# Designing a nanobody against a bacterial amidase

The target is N-acetylmuramoyl-L-alanine amidase from a candidate division TA06 bacterium.

Target sequence: MKTKWIKSPNCDERECECISMIVIHYTALSLSETIKRFKDKNSEASAHYIIDRDGSITQMVKDEKKAWHAGESEFEGKSHVNGFSIGIELVNWGPLRKKGGRFYTWKNDWSEPYDGETPVISKDGCWQPFSEEQYESLVQLMKTLLRRYPSITRERIKGHCDLCVPRGRKIDPGDAFDWGKVLGAVFT

Starting nanobody, numbered sequentially along the chain: QVQLVESGGGLVQPGGSLRLSCAASGFSFSGYDMGWFRQDPGKEREFVAALTPFEYRTAYADSVKGRFTISRDNAKNTLYLQMNNPKPEDTAVYYCARLSDNYARSSGGRFDYWGQGTQVTVSS

Predicted complex (target, then binder):
């Protein structure tokens, strides 16, 4: 598994040594824009891993350090999910808006044209699909993390949407993310 | 330097309306989650509403859902809270906040950046 290291300053010590969760995000930015954001101290945001459209993995925070990805969060009564989780960002626009016969990203007040893959349509909107290379790399990474951190169970692999406070504040990884595919492959 | 300045508070009658504003400066406003919180003396701050940057989605506390509306104007770097049909229990100091992916205890609260607050009083 090939992983590039680019250090983010946006990390600190975990209050507890037990890593017991994986949290899945989309970036709503390109890889380069995400790296720039996570290197900027003023953004106060980071993640452990970023997976680009081609499946390449960039690590920006060491596993034993706290990355700043979950914000106000709670899982099973325990607050501050950053403290016990690994944050993984998938390069993906997330939601798209349809206007006329075209789709648009959030950029420039939803006026930037979307030229990518055929969007996934759900009752909650239109979404950029994740690539097969991203799913393959995510599954490999998650298998490595589960071997390293056996406290991470199937039920402790969640999207940001599942743990944000209040619920509804964040929607990533969105309706295009195929949980069945990922969890099926990881736990076979 | 991140600054958040609330305005528009005051006295309002039950069933009336009031609009709060939050002028933001010192950061790229359109790229951040923003929220409104409120606090009674001697109590913890209570979540009121939040608004995401990219999806333009909103979330509300159950106590205000259907009565309050959060919105933003990215051209003016301003966050709003429209308070319709306020009730006496909505009386509080209202704070604008930039919502952080960092957990707030390292910076002295749930969110890293807060305004000074604006008092809203709903007559009983």
């Amino acid at each position: 598994m090939k992983t590039k290291w680019i250090k983010s300053p946006n990390c600190d010590e975990r209050e507890c040594e037990c890593i017991s969760m994986i949290v899945i995000h989309y970036t709503a930015l390109s890889l380069s824009e995400t790296i720039k954001r996570f290197k900027d101290k003023n953004s106060e945001a980071s993640a452990h891993y970023i997976i680009d459209r081609d499946g390449s993995i960039t690590q920006m925070v060491k596993d034993e350090k706290k990355a700043w990805h979950a914000g106000e969060s709670e899982f099973e009564g325990k607050s501050h999910v950053n403290g016990f989780s690994i944050g993984i960002e998938l390069v993906n626009w997330g939601p798209l808006r349809k206007k006329g016969g075209r789709f648009y990203t959030w950029k420039n007040d939803w006026s930037e044209p979307y030229d990518g893959e055929t969007p996934v349509i759900s009752k909650d909107g239109c979404w950029q699909p994740f690539s097969e290379e991203q799913y393959e790399s995510l599954v490999q990474l998650m298998k490595t993390l589960l071997r390293r951190y056996p406290s991470i169970t199937r039920e402790r692999i969640k999207g940001h949407c599942d743990l944000c406070v209040p619920r509804g504040r964040k929607i990533d990884p969105g309706d295009a993310f195929d949980w069945g595919k990922v969890l099926g492959a990881v736990f076979t | 330097q991140v600054q958040l300045v609330e305005s528009g508070g005051g006295l309002v009658q039950p069933g009336g309306s009031l609009r709060l504003s939050c002028a933001a400066s010192g950061f790229s406003f359109s790229g951040y989650d923003m929220g409104w919180f409120r606090q009674d003396p001697g109590k913890e701050r209570e979540f009121v509403a939040a608004l995401t940057p990219f999806e333009y989605r909103t979330a509300y506390a159950d106590s205000v859902k259907g009565r309050f509306t959060i919105s933003r104007d990215n051209a003016k770097n301003t966050l709003y809270l429209q308070m319709n049909n306020p009730k006496p229990e909505d009386t509080a100091v209202y704070y604008c906040a930039r919502l952080s992916d960092n957990y707030a205890r390292s910076s002295g609260g749930r969110f890293d950046y807060w305004g000074q607050g604006t008092q809203v009083t709903v007559s009983s």

Every structure and every effect on binding described here comes from computation, not from measurement.

## The CDR2 loop

The first mutant carries F54Y and E55D in the binder's CDR2. Phe54 and Glu55 have no assignable partners, because the starting nanobody cannot be placed reliably on the target. The mutant scores level with the start, which remains the parent sequence, the design on which the next mutant is built. Tyr54 rests against target Trp106 and Asp55 grazes target Arg97, evidently to little effect.

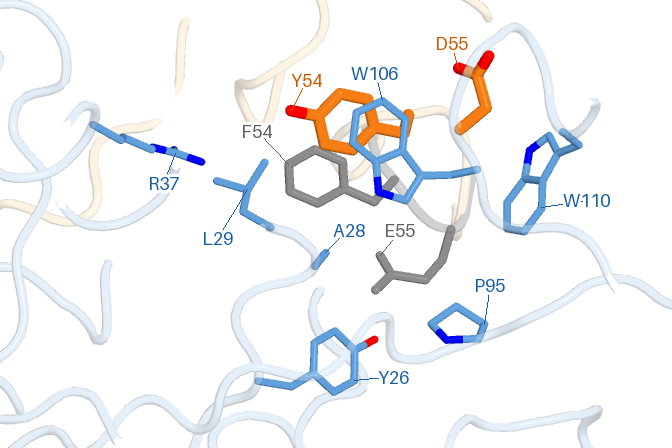
F54Y and E55D near target Tyr26, Arg37 and Trp106, with old side chains gray, new ones orange and target residues blue. Dashes in these pictures mark polar contacts in a single prediction; a bond that most other predictions lack is treated as absent in the text.

E55I replaces the same acidic residue with a branched hydrophobic one. It scores below the parent sequence and is dropped. Its binding mode is also uncertain, so no contact explains the loss.

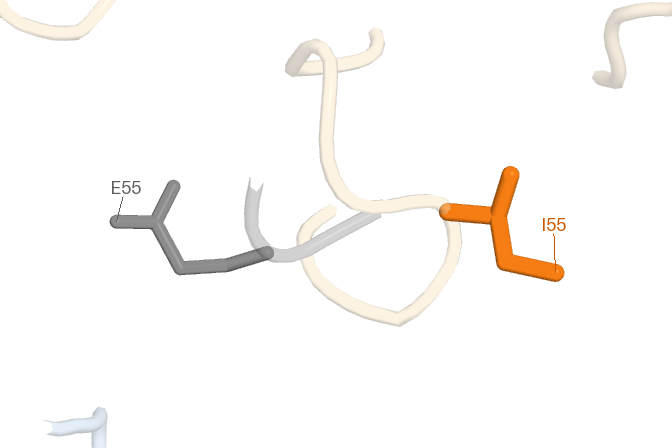
E55I, with the old binder laid onto the new pose.

F54G and T58A trim two CDR2 side chains, neither with a defined partner. The pair is predicted to be damaging and is discarded. Glycine removes an aromatic surface and may loosen the loop, but with the complex still unresolved, neither substitution can be singled out.

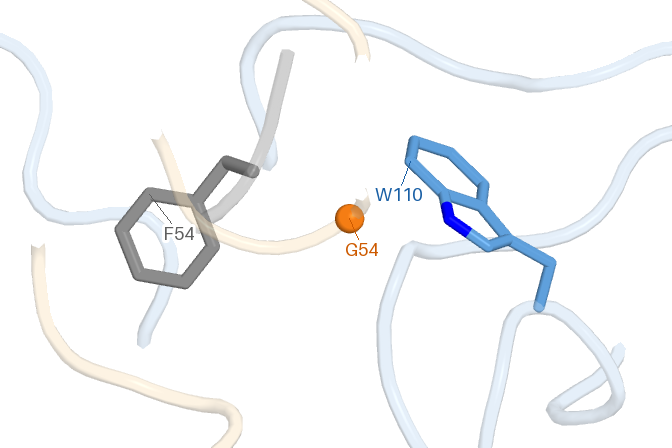
F54G near target Trp110, with the old binder superimposed on the new pose.

## Contacts across the three loops

Y32F removes a hydroxyl in CDR1, while L99Y puts a ring in CDR3; neither old residue has established contacts. This mutant scores far above the start and becomes the parent sequence. The nanobody now has a defined position, with Phe32 against target Ser43 and Glu44, and Tyr99 against target Arg169. Aromatic rings pack well on arginine's flat, charged group, which may help here, although the gain belongs to the pair.

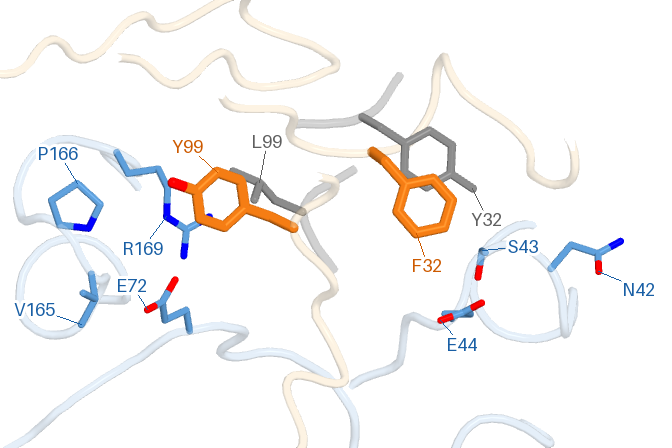
Y32F and L99Y with target Ser43, Glu44, Glu72 and Arg169.

Next come F54Y and Y103W. Binder Phe54 sits among target Ala28, Leu29, Arg37 and Trp106, and binder Tyr103 lies against target Gly71, Glu72 and His80. The combination is predicted to be severely damaging and is rejected. Tyr54 keeps its neighbours and adds a hydrogen bond to Arg37, while Trp103 touches and hydrogen-bonds to His80 but leaves Gly71 and Glu72. The larger ring may fit poorly, or the added hydroxyl may be costly to bury. New hydrogen bonds alone do not guarantee a gain.

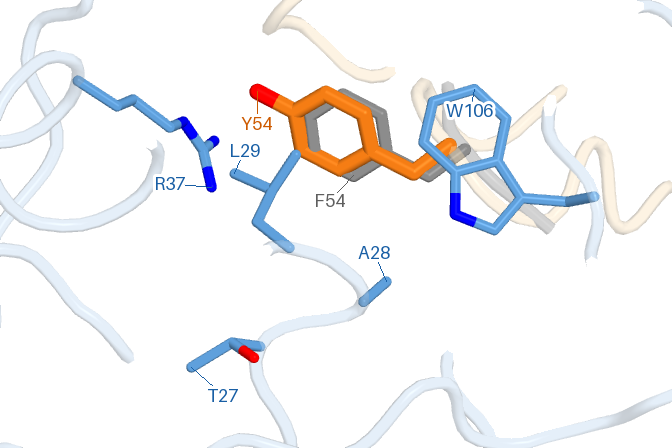
F54Y among target Ala28, Leu29, Arg37 and Trp106.

R98N and Y99R shift a positive charge one place along CDR3. In the parent sequence, Arg98 forms a salt bridge with target Glu44, and Tyr99 meets target Arg169. The mutant scores far lower and is set aside. Asn98 has no stable partner. Arg99 pairs with target Glu72 and hydrogen-bonds to the backbone of target Val165, but lies close to the like-charged Arg169. That repulsion and the lost bridge probably outweigh the new contacts, which include binder Thr52 against target Arg169 and Lys170.

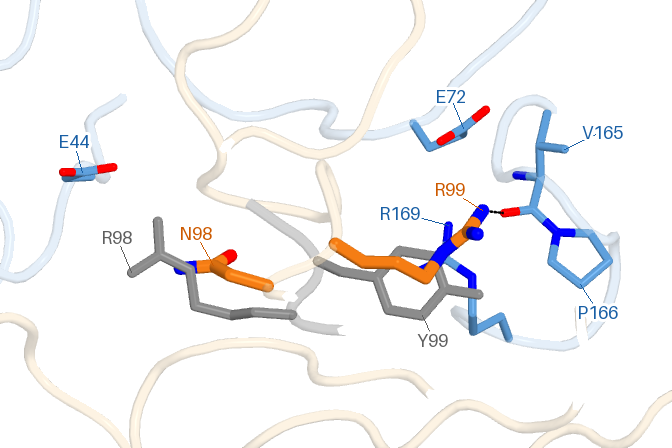
R98N and Y99R with target Glu44, Glu72, Val165 and Arg169.

D101N neutralizes a well-connected residue. Binder Asp101 forms a salt bridge with target Arg37, touches Ala45 and His69, and uses its backbone to hydrogen-bond with Gly71 and Asn82. The substitution is predicted to be tolerated, but is not adopted. Asn101 instead bonds to the backbone of target Ser43 and touches Glu44. Binder Ser28 gains contacts with target Asp40 and Asn42, while binder Asp33 and Ala50 lose target Arg169, and binder Phe47 loses target Pro166. The interface appears to trade one set of contacts for a comparable one.

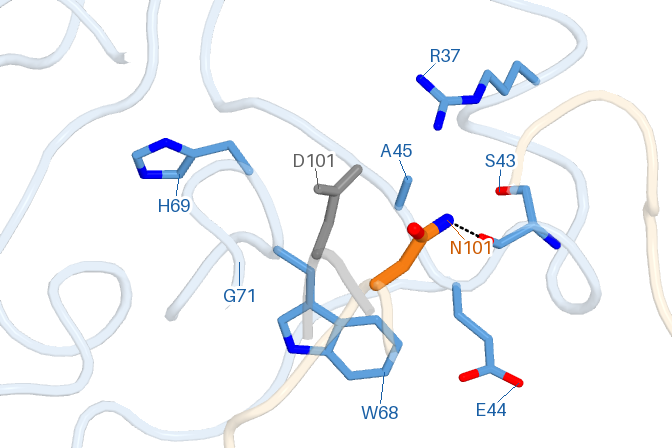
D101N with target Arg37, Ser43, Glu44, His69 and Gly71.

G31R and Y99I alter binder Gly31, whose backbone hydrogen-bonds to target Arg37, and the tyrosine beside target Arg169. The result falls far below the parent sequence, which stays. Ile99 still reaches Arg169, but Arg31 makes no lasting contact, and binder Phe54 loses target Ala28. A long cation may be unwelcome near Arg37, though this mutant cannot separate that from losing the ring.

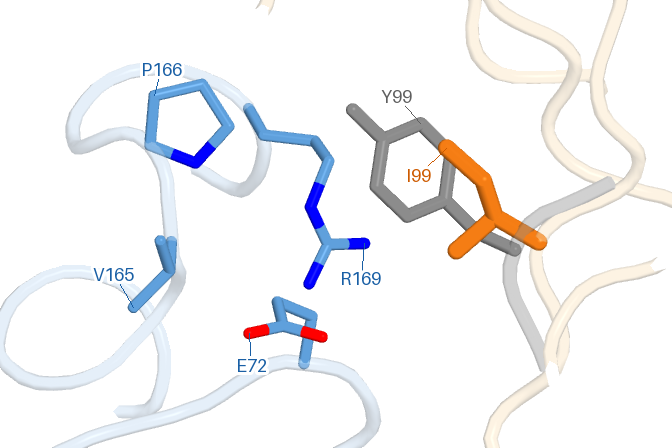
Y99I with target Glu72, Val165, Pro166 and Arg169.

## CDR3 near target Trp68 and His80

Y103D puts a small acid in place of the binder ring that lies against target Gly71, Glu72 and His80. It is predicted to be advantageous and joins the parent sequence. Asp103 keeps the His80 contact and forms a salt bridge with target Lys66. Matching that charge seems more useful here than aromatic bulk, a reading consistent with the earlier tryptophan mutant.

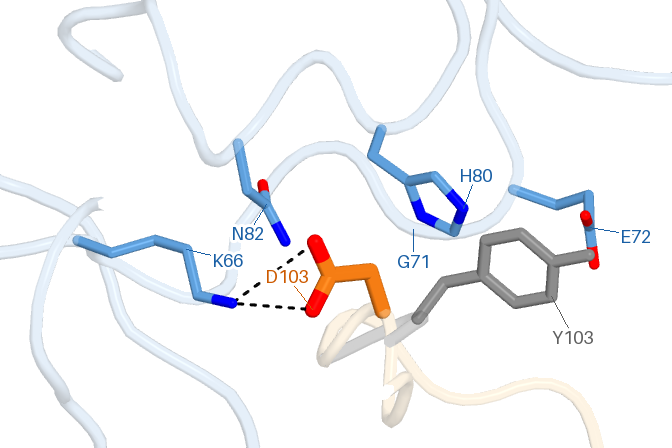
Y103D with target Lys66, Gly71, Glu72 and His80.

N102S shortens the neighbouring binder residue, which leans on target Trp68. The two designs score about equally, so Asn102 stays. Serine also reaches Trp68, suggesting that this contact does not need the amide.

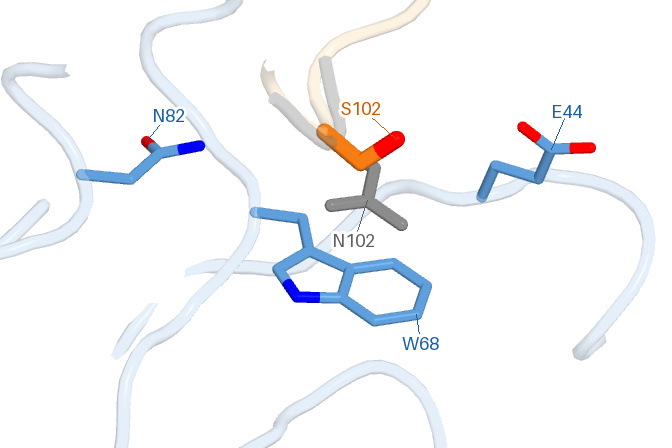
N102S with target Glu44, Trp68 and Asn82.

## The CDR1 edge and the CDR2–CDR3 surface

S28T adds a methyl group to a CDR1 residue that has no persistent target contact. It is predicted to be tolerated, and the parent sequence is unchanged. Thr28 likewise finds no partner, which probably explains the indifference. Elsewhere, binder Asp112 comes near the like-charged target Glu44.

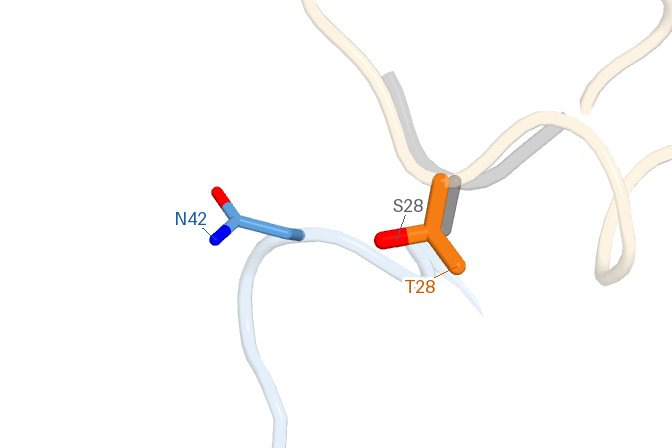
S28T near target Asn42.

R57Y and Y99R replace binder Arg57, which contacts target Ile171, and Tyr99, which contacts target Arg169. Predicted to be strongly damaging, the pair is not kept. The nanobody can no longer be placed with confidence, so contacts offer no explanation. Both mutants containing Arg99 fare very poorly, as repulsion by Arg169 would suggest, but each has a second substitution.

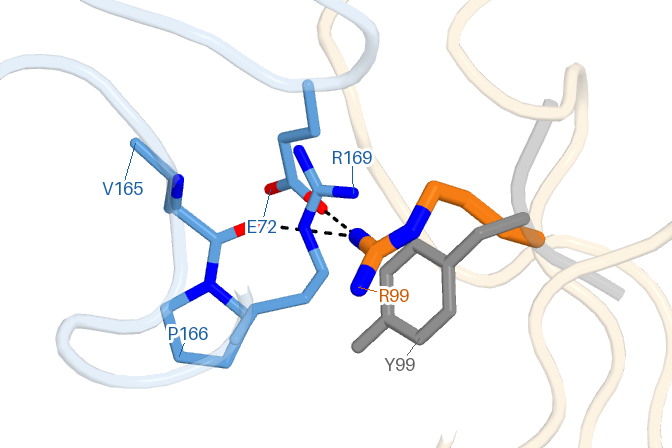
Y99R with target Glu72, Val165, Pro166 and Arg169.

N102V returns to the binder asparagine on target Trp68. This mutant scores far below the parent sequence and is abandoned. Val102 touches both Trp68 and target Glu44, so lost packing does not explain the drop. Since asparagine and serine both serve, a branched nonpolar side chain may strain the loop or shield Glu44 from water without offering a hydrogen bond.

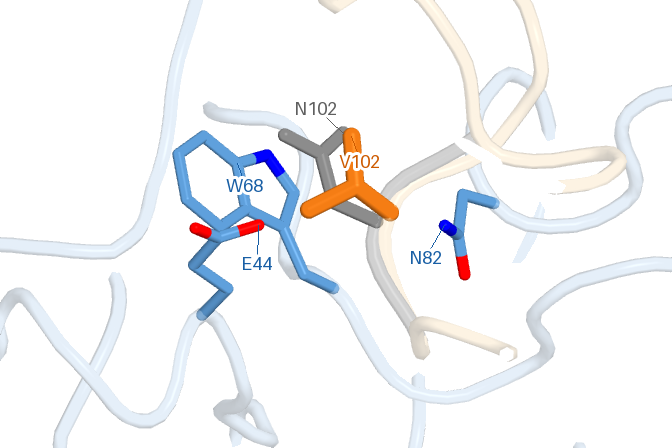
N102V with target Glu44, Trp68 and Asn82.

R57H and A104S change the binder arginine on target Ile171 and a CDR3 alanine with no regular partner. Together they score above the parent sequence, and both are carried forward. His57 retains Ile171 and hydrogen-bonds to the backbone of target Gly168, while Ser104 hydrogen-bonds to target Asp12 and Lys66. Either or both could account for the gain, which comes despite binder Asp112 approaching target Glu44.

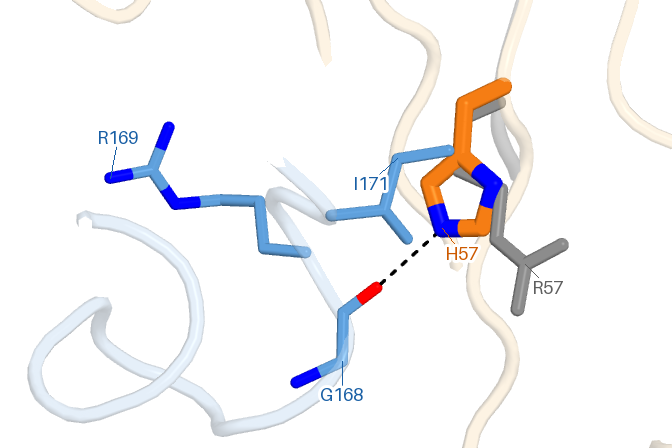
R57H with target Gly168, Arg169 and Ile171.

Y99I is now paired with R105H. Binder Tyr99 currently lies against target Glu72 and Arg169, whereas Arg105 only brushes target Glu44. The pair is predicted to be tolerated and does not displace the parent sequence. Ile99 keeps only Arg169, and His105 remains marginal. Binder Asn102 gains a hydrogen bond to Glu44 as Ser100 loses one, and binder Asp103 slips off target His80. A ring at position 99 thus seems dispensable, which points to G31R as the likelier problem in the earlier Y99I mutant, although the backgrounds differ.

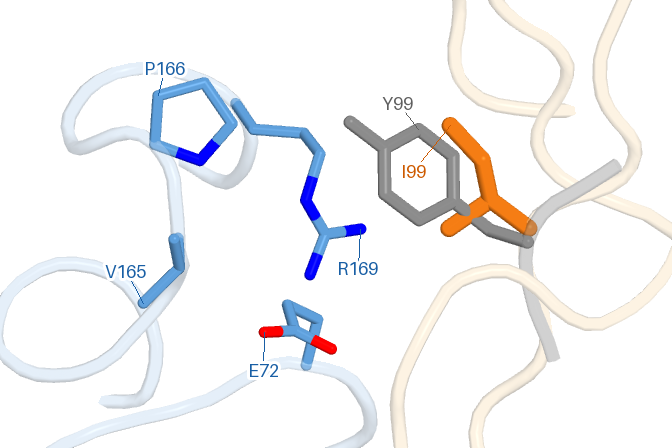
Y99I beside target Glu72, Val165, Pro166 and Arg169.

## The whole interface

The best design carries Y32F, R57H, L99Y, Y103D and A104S. It scores far above the start, and its interface is modelled with confidence.

Final sequence: QVQLVESGGGLVQPGGSLRLSCAASGFSFSGFDMGWFRQDPGKEREFVAALTPFEYHTAYADSVKGRFTISRDNAKNTLYLQMNNPKPEDTAVYYCARYSDNDSRSSGGRFDYWGQGTQVTVSS

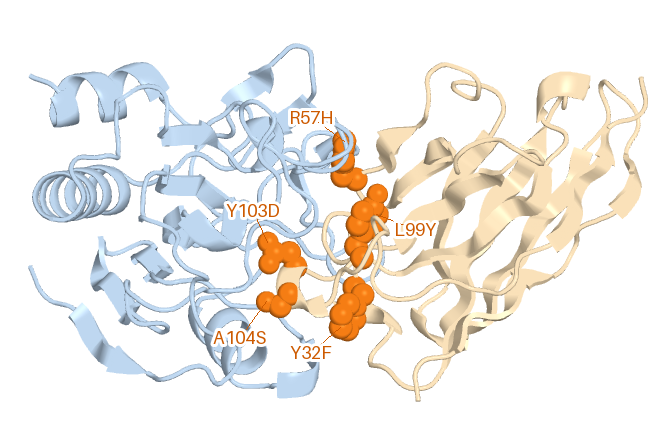
The final complex, with the target pale blue, the binder pale orange and side chains that differ from the start as orange spheres.

The predictions favor a binder that complements this target's charges. Binder Asp33 pairs with target Arg169 and Lys170, binder Arg98 with target Glu44, and binder Asp103 with target Lys66. Of these, the acid at position 103 has the clearest support, because it improves the design as a single substitution.

For packing, they favor phenylalanine at binder position 32, against target Ser43 and Glu44, and at 54, beside target Leu29 and Trp106. Position 99 suits an uncharged side chain, tyrosine or isoleucine, against target Arg169. Compact polar residues suit the middle of CDR3: aspartate or asparagine at 101, and asparagine or serine at 102. Binder His57 and Ser104, favored as a pair, add hydrogen bonds.

The predictions argue directly against valine at 102. With less certainty, because each comes with another substitution, they also discourage arginine at 31 or 99, tryptophan at 103, glycine at 54 and removal of the Arg98 salt bridge.